The target is a rhodanese domain-containing protein: MKTSNQLVDEAKSKIKEISIQDLKSKSSNPHIILIDIREPDEYQAGYIEHAVNMPRGVLEMRIHQHPSVLQHCDTLVALEALSQHEIYLICRSGGRSALAALSLQNMGFPHVFSIAGGMQAWQDANFPIVQ

Starting antibody Fv, with VH and VL each numbered sequentially: VH: QVQLVQSGAEVKKPGSSVKVSCKASGGSFTFSIFHWVRQAPGQGLEYLGYIVVIFNRRNYNEKFKGRVTITADKSTSTAYMELSSLRSEDTAVYYCARENYYRPGNTFNYWGQGTMVTVSS VL: DVVMTQSPLSLPVTLGQPASISCRSSQSLVDLGGINYLYWFQQRPGQSPRRLIYKASELSSGVPDRFSGSGSGTDFTLKISRVEAEDVGVYYCMQSIQIPFTFGQGTKLEIK

A model of the two together, with the target as the first chain:
């Protein structure tokens, strides 16, 4: 039996993490794919500009519908196109996004990053949010 | 075949605004990023900003401090750059450039012919 | 802002001889996926810039293979194996890893 902290720690050993400072430098990139995997009410209370909300529980089932790949009707074609991008996952504190990053890597995404410290760290640093 | 045709040269007075157009043909306008750069006479290239057409996502060089606005009109396949509160140092050739949104790292492949904007009293 | 420094700024070259232009960035241009966001442009007299190289080493379509790009991280090089008369112009490097995209000062290539 594993606790949630043990499961998250295992995931973190197998995935790529980046800091909120690194994310901030990338947030102006026209090609950024930032996915906020929090619940809709958390997202609506404040989010990083250009982040797309895809709650953790539906992420794998909906990621091929990301606006950046909307021209592709075929799911596999959309996933392959999406895989050419760096995909950044953010949640509240970095736990859910670490688990989600591992799950997307298992789907075959080669460039997935979990944001260490999540929205909590972003807001504690007084980095900009929108509503 | 992708082509970018910009509006003609303009002479402007200090304090006024200029809006340069960039009409695109070929490829998908909706899935394009349009970048704007300028080049003062005898000088190098300076970046102004971009628009990602499908998301209306815009980002500008902070140097211009809210004087630049970049827009796109899907119905006419035309991107625009407007620079307000013009100064003599804004005299330059203004270029648009086009990128396919789905090919990250493959930017500035197509350029417009340039638009000379002269700011003088 | 990422500062891009080109060297030399003036490059007189004899026809048929090789030419080399250096570009150095104040920050790494490689992303976490290993891609270098470094570009080379040629601007012939009276013309718009033309992209020669993207991703540090990828040759743009229609660009002669006598042009090549190399380097990674902060140090990049554009090489012309044999300079031809049509190569006269100003060459710029550019980074696209962060906004604003920034250009080197330019290198003016002339036939001596």
């Amino acid at each position: 039996m594993k606790t949630s902290n043990q499961l998250v720690d295992e995931a973190k050993s197998k995935i790529k993490e980046i800091s909120i400072q690194d994310l901030k430098s990338k947030s102006s990139n026209p090609h950024i794919i930032l996915i906020d995997i929090r619940e809709p009410d958390e997202y609506q209370a404040g989010y990083i500009e250009h982040a797309v909300n895809m709650p953790r529980g539906v992420l794998e089932m909906r990621i091929h519908q990301h606006p950046s790949v909307l021209q592709h009707c075929d799911t596999l074609v959309a996933l392959e196109a999406l895989s050419q991008h760096e995909i950044y996952l953010i949640c509240r504190s970095g736990g859910r996004s670490a688990l989600a990053a591992l799950s997307l890597q298992n789907m075959g995404f080669p460039h997935v990053f979990s944001i260490a410290g999540g929205m909590q760290a972003w807001q504690d640093a007084n980095f900009p949010i929108v509503q | 075949q992708v082509q970018l045709v910009q509006s003609g040269a303009e002479v402007k007075k200090p304090g006024s605004s200029v809006k340069v157009s960039c009409k695109a043909s070929g490829g998908s306008f909706t899935f394009s990023i349009f970048h704007w750069v300028r080049q003062a006479p005898g000088q190098g290239l300076e970046y102004l900003g971009y628009i990602v057409v499908i998301f209306n996502r815009r980002n500008y060089n902070e140097k211009f401090k809210g004087r630049v606005t970049i827009t796109a009109d899907k119905s006419t396949s035309t991107a625009y750059m407007e620079l307000s509160s013009l100064r003599s140092e804004d005299t330059a050739v203004y270029y648009c450039a086009r990128e396919n949104y789905y090919r990250p790292g493959n930017t500035f492949n197509y350029w417009g012919q340039g638009t000379m904007v002269t700011v003088s009293s | 802002d990422v500062v891009m420094t080109q060297s030399p700024l003036s490059l007189p070259v004899t026809l048929g001889q090789p030419a080399s232009i250096s570009c150095r960035s104040s920050q790494s241009l490689v992303d976490l996926g290993g891609i270098n966001y470094l570009y080379w442009f040629q601007q012939r007299p009276g013309q718009s810039p033309r992209r020669l190289i993207y991703k540090a080493s990828e040759l743009s379509s229609g660009v002669p293979d006598r042009f090549s790009g190399s380097g990674s991280g902060t140090d990049f090089t554009l090489k012309i194996s044999r300079v031809e008369a049509e190569d006269v112009g100003v060459y710029y490097c550019m980074q696209s890893i962060q906004i604003p995209f920034t250009f080197g000062q330019g290198t003016k290539l002339e036939i001596k």

All structures here are computed, and every effect on binding is a prediction rather than a measurement.

The predicted binding verdict on VH p.Tyr50Leu is that it is far worse than the starting design. In CDR-H2, VH Tyr50 hydrogen-bonds to the backbone of target Ser28 and rests against target Ser28 and Pro30. Leucine has neither the hydroxyl nor the flat ring, and either loss could matter, but the variant cannot be placed reliably on the target to show which. The starting design remains the incumbent, the best so far and the base for the next variant.

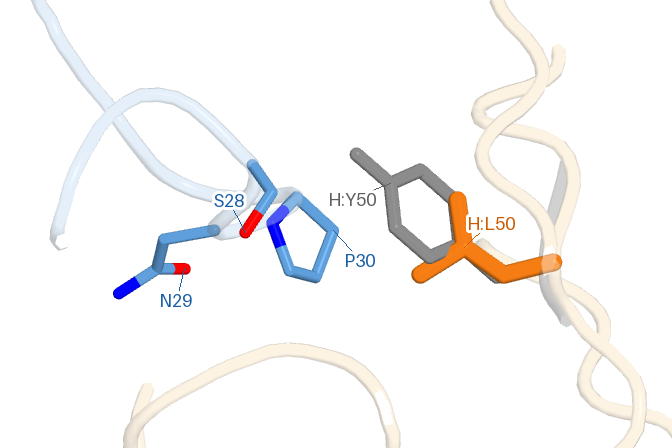
VH p.Tyr50Leu is laid onto the earlier pose, with the old side chain gray, the new one orange, and target Ser28, Asn29 and Pro30 blue. These views use one predicted model apiece and draw its polar contacts as dashes; the text follows the consensus of the predictions, so the two can differ.

For binding to the target, VL p.Phe101Met is predicted to be inconsequential. This CDR-L3 phenylalanine only grazes target Pro30, and methionine finds no lasting contact. Elsewhere, VH Tyr101 gains contact with target His85 and VH Pro104 with target Gln84, while VL Leu32 and Gly33 lose their backbone hydrogen bonds to target Glu86. The ring seems to contribute little here, and the swap is not kept.

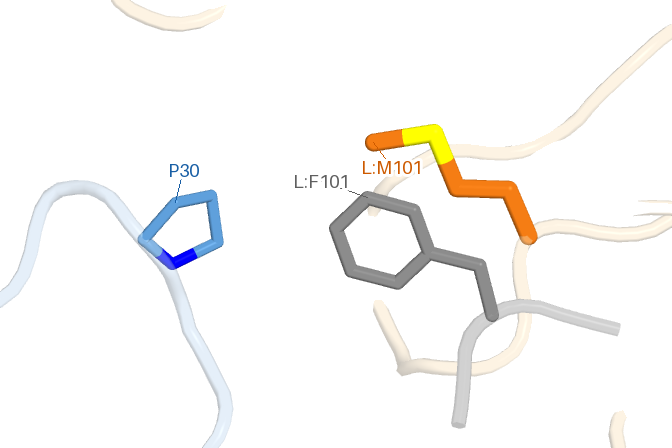
VL p.Phe101Met is shown beside target Pro30.

With VH p.Arg57Met + VH p.Tyr102Leu, the binder is expected to bind far less tightly. In the incumbent, VH Arg57 of CDR-H2 lies against target His50 and hydrogen-bonds to it. VH Tyr102 of CDR-H3 bonds to the backbone of target Ser68 and touches target Ser68, Val69 and Gln71. The greasy replacements are ill suited to those bonds, but no dependable pose emerges and the blame cannot be divided. The incumbent stands.

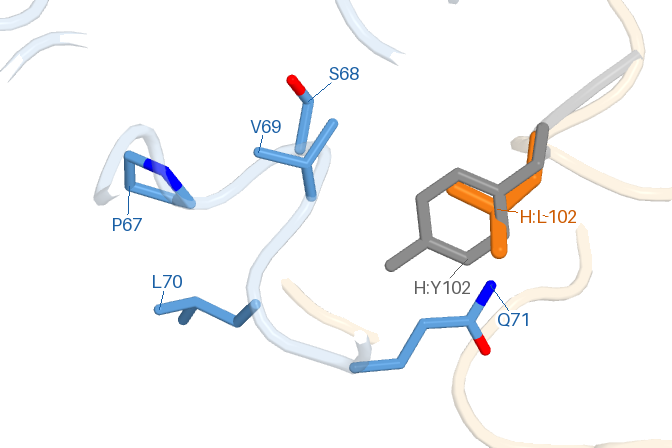
VH p.Tyr102Leu is laid onto the earlier pose near target Ser68, Val69 and Gln71.

Here VH p.Tyr50Asn + VH p.Arg57Asn is examined. Predicted binding is greatly diminished, and the pair is dropped. The swaps remove the side chains that bond to target Ser28 and His50, and the variant's position on the target is uncertain. Asparagine can form hydrogen bonds too, but may be too short to stand in at one or both sites.

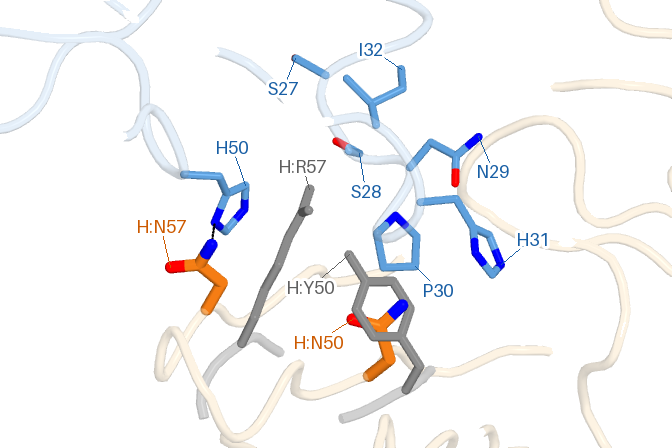
VH p.Tyr50Asn + VH p.Arg57Asn is shown with target Ser28, Pro30 and His50.

The verdict on VL p.Asp31His is improved predicted binding. In CDR-L1, VL Asp31 holds a negative charge close to that of target Glu86. Histidine instead hydrogen-bonds to that glutamate and also touches target His111. VH Tyr101 gains contact with target His85, although VL Leu32 and Gly33 lose their backbone bonds to target Glu86. Trading repulsion for a hydrogen bond probably explains the gain, and this variant becomes the incumbent.

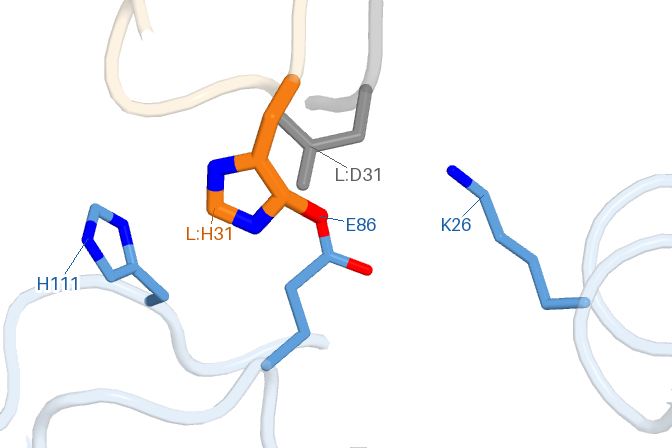
VL p.Asp31His is shown with target Lys26, Glu86 and His111.

For modeled binding, VH p.Phe31Asp + VL p.Leu32Asn is beneficial. VH Phe31 of CDR-H1 leans on target Gln71, which aspartate hardly reaches. VL Asn32 keeps leucine's contact with target Phe113 and adds target Ile18. The backbone of VL Ser96 gains a bond to target Asn29, while VL His31 leaves target His111. Both sites may suit polar residues, but the contacts do not clearly explain the gain or credit either swap. Both pass into the new incumbent.

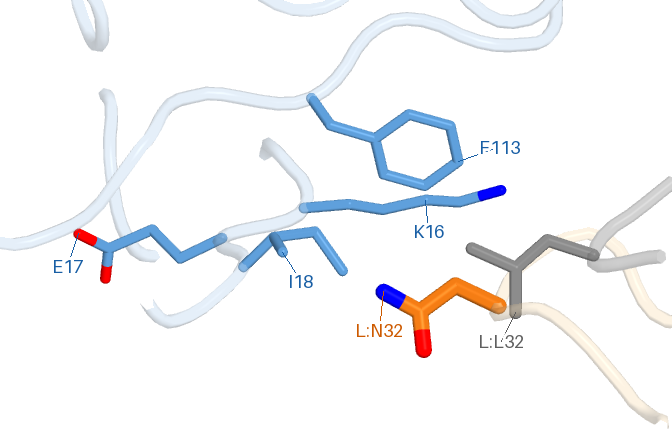
VL p.Leu32Asn is shown near target Ile18 and Phe113.

With VH p.Pro104Val, the binder is expected to bind about as tightly as the incumbent. At this CDR-H3 position, valine nestles against target His31, Gln84 and His85 just as proline does, though VH Tyr101 loses a backbone bond to target His85. A compact nonpolar side chain of similar size appears sufficient. The incumbent keeps its proline.

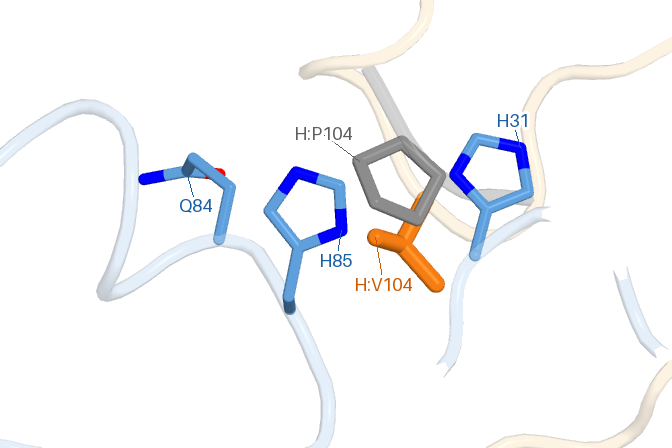
VH p.Pro104Val is shown with target His31, Gln84 and His85.

The next variant carries VH p.Tyr50Gln, and predicted binding is diminished by it. Tyrosine bonds to the backbone of target Ser28 and covers target Pro30, whereas glutamine only brushes them. VH Ile33 also loses contact with target His31, and the backbone bonds from VH Tyr101 to target His85 and from VL Ser96 to target Asn29 disappear. Since leucine also fares badly, the site probably favors a ring and a hydroxyl together. Tyrosine stays.

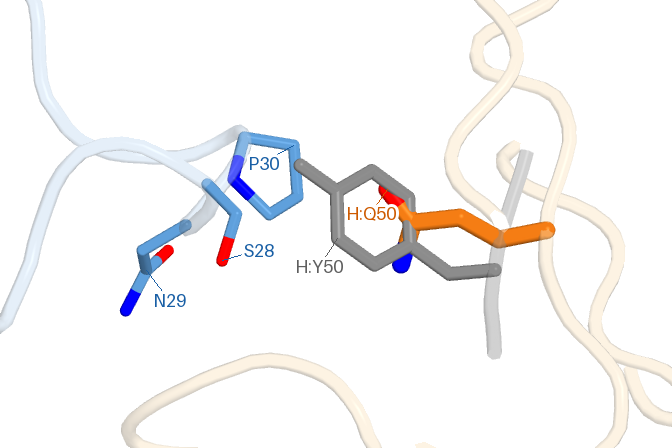
VH p.Tyr50Gln is shown with target Ser28, Asn29 and Pro30.

The computed binding verdict on VH p.Glu99Gln is a large loss. VH Glu99 of CDR-H3 contacts and hydrogen-bonds to target His31, which glutamine scarcely meets. The same histidine loses its contact with VH Ile33 and its bond to the VH Tyr101 backbone, and VH Val52 parts from target Pro30. Glutamine has nearly the shape of glutamate, so the charged carboxylate is likely what anchors this patch. The swap is discarded.

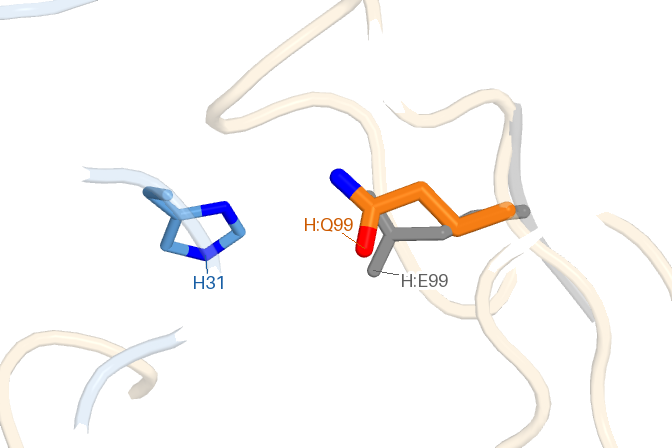
VH p.Glu99Gln is shown beside target His31.

For binding to the target, VH p.Ile33Phe + VH p.Arg57Tyr is predicted to be very harmful. VH Ile33 of CDR-H1 fits against target Pro30 and His31. In this incumbent, VH Arg57 bonds to the backbone of target Pro30 and lies along target His50. The new rings might crowd the patch or forfeit the arginine's bond, but there is no trustworthy pose to settle it. Neither swap is kept.

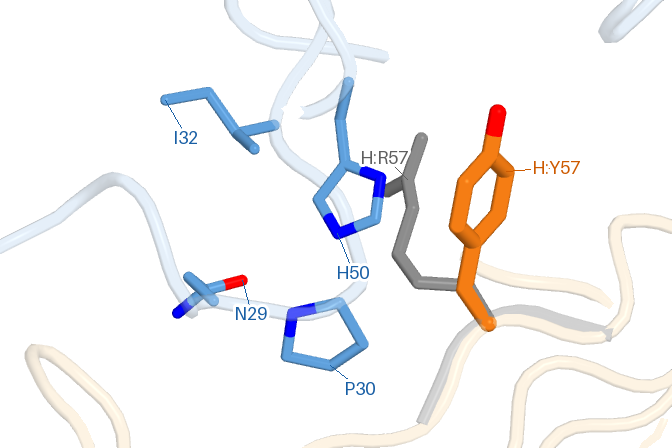
VH p.Arg57Tyr is laid onto the earlier pose near target Pro30, Ile32 and His50.

With VH p.Val52Lys + VL p.Tyr37Leu, the binder is expected to bind much less tightly. VH Val52 of CDR-H2 sits against target Pro30, while VL Tyr37 of CDR-L1 has no persistent target contact. The variant's own contacts are too uncertain to read. A long, charged lysine plausibly suits the proline poorly, though losing the tyrosine could also unsettle the binder's loops. The incumbent is unchanged.

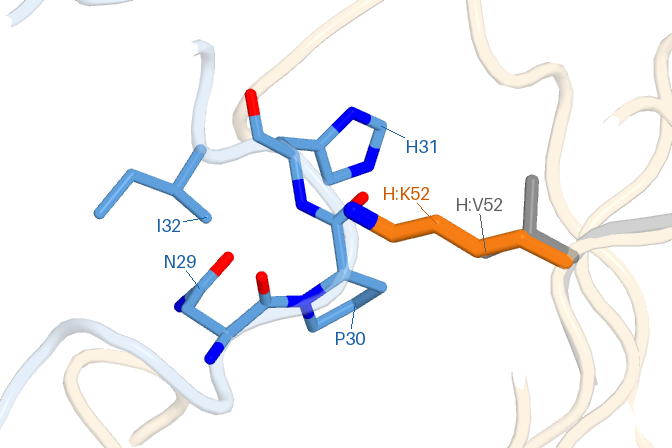
VH p.Val52Lys is laid onto the earlier pose near target Asn29, Pro30, His31 and Ile32.

Here the swap is VH p.Pro104Ser, and modeled binding is diminished by it. Proline touches target His31, Gln84 and His85, but serine retains only target His31. Valine preserves those contacts at no predicted cost, which suggests that nonpolar bulk matters more than the proline ring itself. Serine is not carried forward.

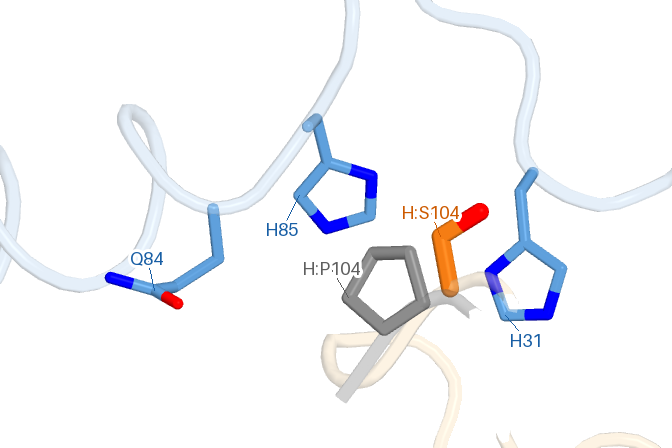
VH p.Pro104Ser is shown with target His31, Gln84 and His85.

The verdict on VL p.Asn32Ser is that predicted binding holds steady. Serine keeps asparagine's contact with target Phe113 and gives up target Ile18. Meanwhile VH Tyr102 trades target Ala81 for target Gln71, and VH Tyr101 loses its backbone bond to target His85. Reaching target Ile18 therefore seems dispensable. The incumbent retains asparagine.

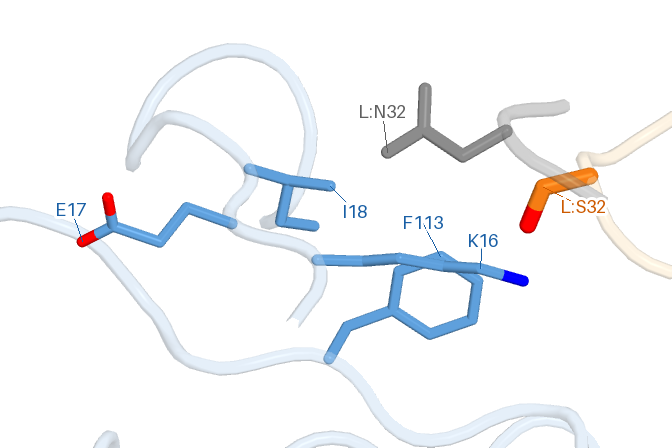
VL p.Asn32Ser is shown near target Ile18 and Phe113.

For predicted binding, VH p.Arg57Asn + VL p.Gln98Ser is very harmful. VH Asn57 still touches target His50 but lacks arginine's bond to the backbone of target Pro30. In CDR-L3, VL Gln98 rests on target Ser25, which the shorter serine only skims. Lost reach at either site could be responsible. Every replacement of VH Arg57 so far fares badly, but always alongside another swap. The pair is dropped.

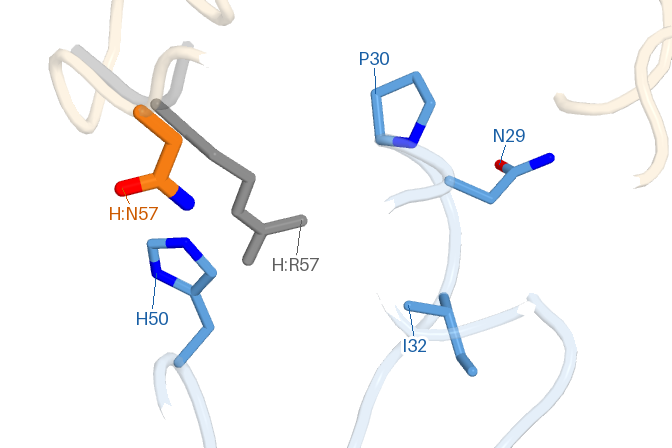
VH p.Arg57Asn is shown near target Pro30, Ile32 and His50.

With VH p.Phe55Leu + VL p.Gly33Ser, the binder is expected to bind far more tightly. In CDR-H2, leucine keeps phenylalanine's contacts with target Pro67 and Ser68. In CDR-L1, glycine merely grazes target His111, whereas serine lies against target His111 and Glu86 and bonds to the glutamate through both hydroxyl and backbone. VH Tyr50 also gains contact with target Asn29 and VH Ile54 with target Gln71. VL Asn32 gains a bond to target Asp22, while VL Ser96 loses its bond to target Asn29. The serine's bonds are a plausible cause, though neither swap is tested alone. Both enter the new incumbent.

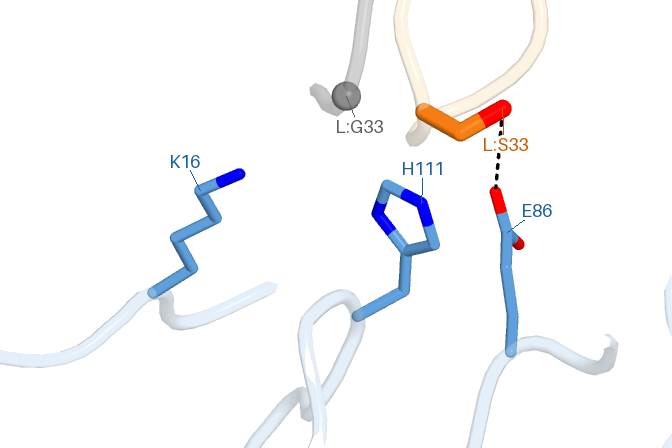
VL p.Gly33Ser is shown with target Lys16, Glu86 and His111.

Here VH p.Tyr101Phe + VL p.Asn32Asp is examined, and computed binding is essentially unaffected. VH Phe101 keeps tyrosine's backbone bonds to target His31 and His85 and its contacts with target Ser68 and His85, but leans on target Ile33 in place of His31. VL Asp32 still bonds to target Tyr88 and touches target Phe113. It gives up asparagine's bonds to target Asp22 and Glu86, gaining a salt bridge to target Lys26 and contact with target Ile18. VH Arg57 adds contact with target Ile32, while VL His31 and the VL Ser33 backbone lose bonds to target Glu86. Gains and losses may cancel, and the incumbent stands.

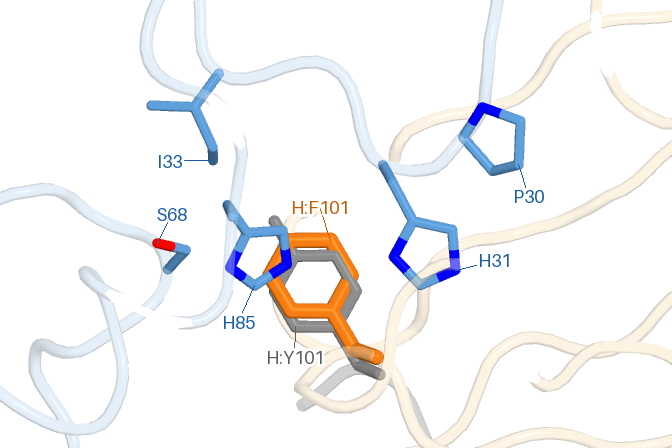
VH p.Tyr101Phe is shown with target His31, Ile33, Ser68 and His85.

The verdict on VH p.Leu55Asp + VL p.Ser33Glu is greatly worsened predicted binding. VH Asp55 keeps leucine's contact with target Pro67 but loses target Ser68. VL Glu33 still touches target His111 and forms a salt bridge with target Lys16, but surrenders serine's bonds to target Glu86. VH Tyr50 loses contact with target Asn29, VH Tyr101 no longer rests on target His31, and VH Arg57 loses its bond to the backbone of target Ile32. An acid near target Glu86, a charge against target Pro67, or both may be at fault. Neither swap is kept.

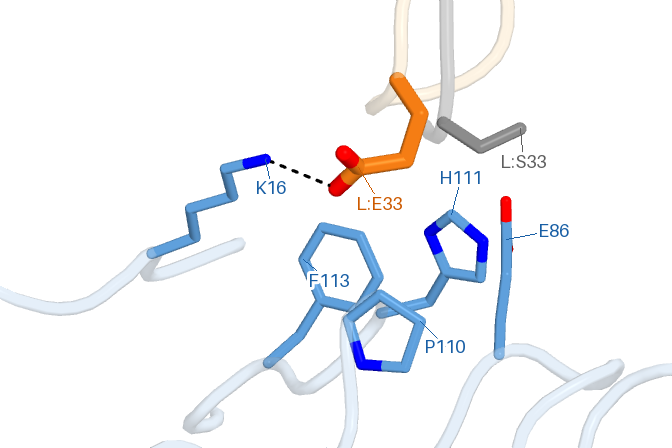
VL p.Ser33Glu is shown near target Lys16, Glu86 and His111.

The best design overall carries VH p.Phe31Asp + VH p.Phe55Leu + VL p.Asp31His + VL p.Leu32Asn + VL p.Gly33Ser and is predicted to bind far better than the start: VH: QVQLVQSGAEVKKPGSSVKVSCKASGGSFTDSIFHWVRQAPGQGLEYLGYIVVILNRRNYNEKFKGRVTITADKSTSTAYMELSSLRSEDTAVYYCARENYYRPGNTFNYWGQGTMVTVSS VL: DVVMTQSPLSLPVTLGQPASISCRSSQSLVHNSGINYLYWFQQRPGQSPRRLIYKASELSSGVPDRFSGSGSGTDFTLKISRVEAEDVGVYYCMQSIQIPFTFGQGTKLEIK

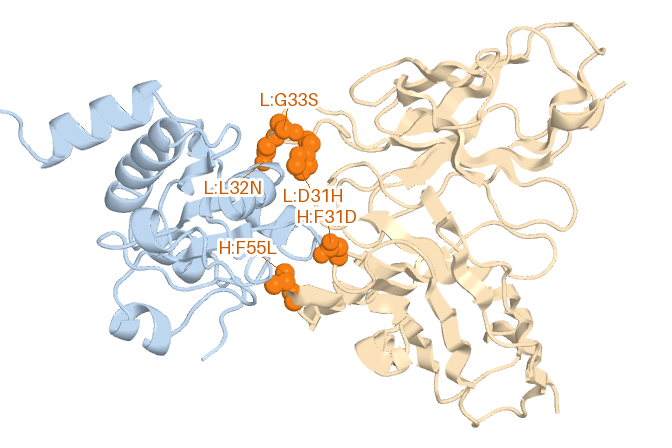
The final complex is shown with the target pale blue, the binder pale orange, and the side chains that differ from the start as orange spheres.

The predictions favor a binder that holds the target loop from Ser28 to Ile32 closely. Single swaps support a tyrosine at VH 50, bonded to the backbone of target Ser28, and a carboxylate at VH 99, bonded to target His31. Paired swaps suggest, less firmly, keeping compact nonpolar VH Ile33 and Val52 against target Pro30, the long donor VH Arg57 at the loop's backbone, and VH Tyr102 at the backbone of target Ser68. Proline or valine suits VH 104, and the best design has a nonpolar leucine at VH 55 beside target Pro67.

Around target Glu86, the predictions favor hydrogen-bond donors such as VL His31 and Ser33. VL 32 accepts several small polar residues, and VH 101 and VL 101 appear to tolerate conservative swaps. The choices to avoid are an acid at VL 31, a neutral amide at VH 99, a non-aromatic residue at VH 50 and serine at VH 104. On paired evidence alone, the predictions also disfavor an acid at VL 33, a charge at VH 52 or VH 55, extra bulk at VH 33, and replacing VH Arg57.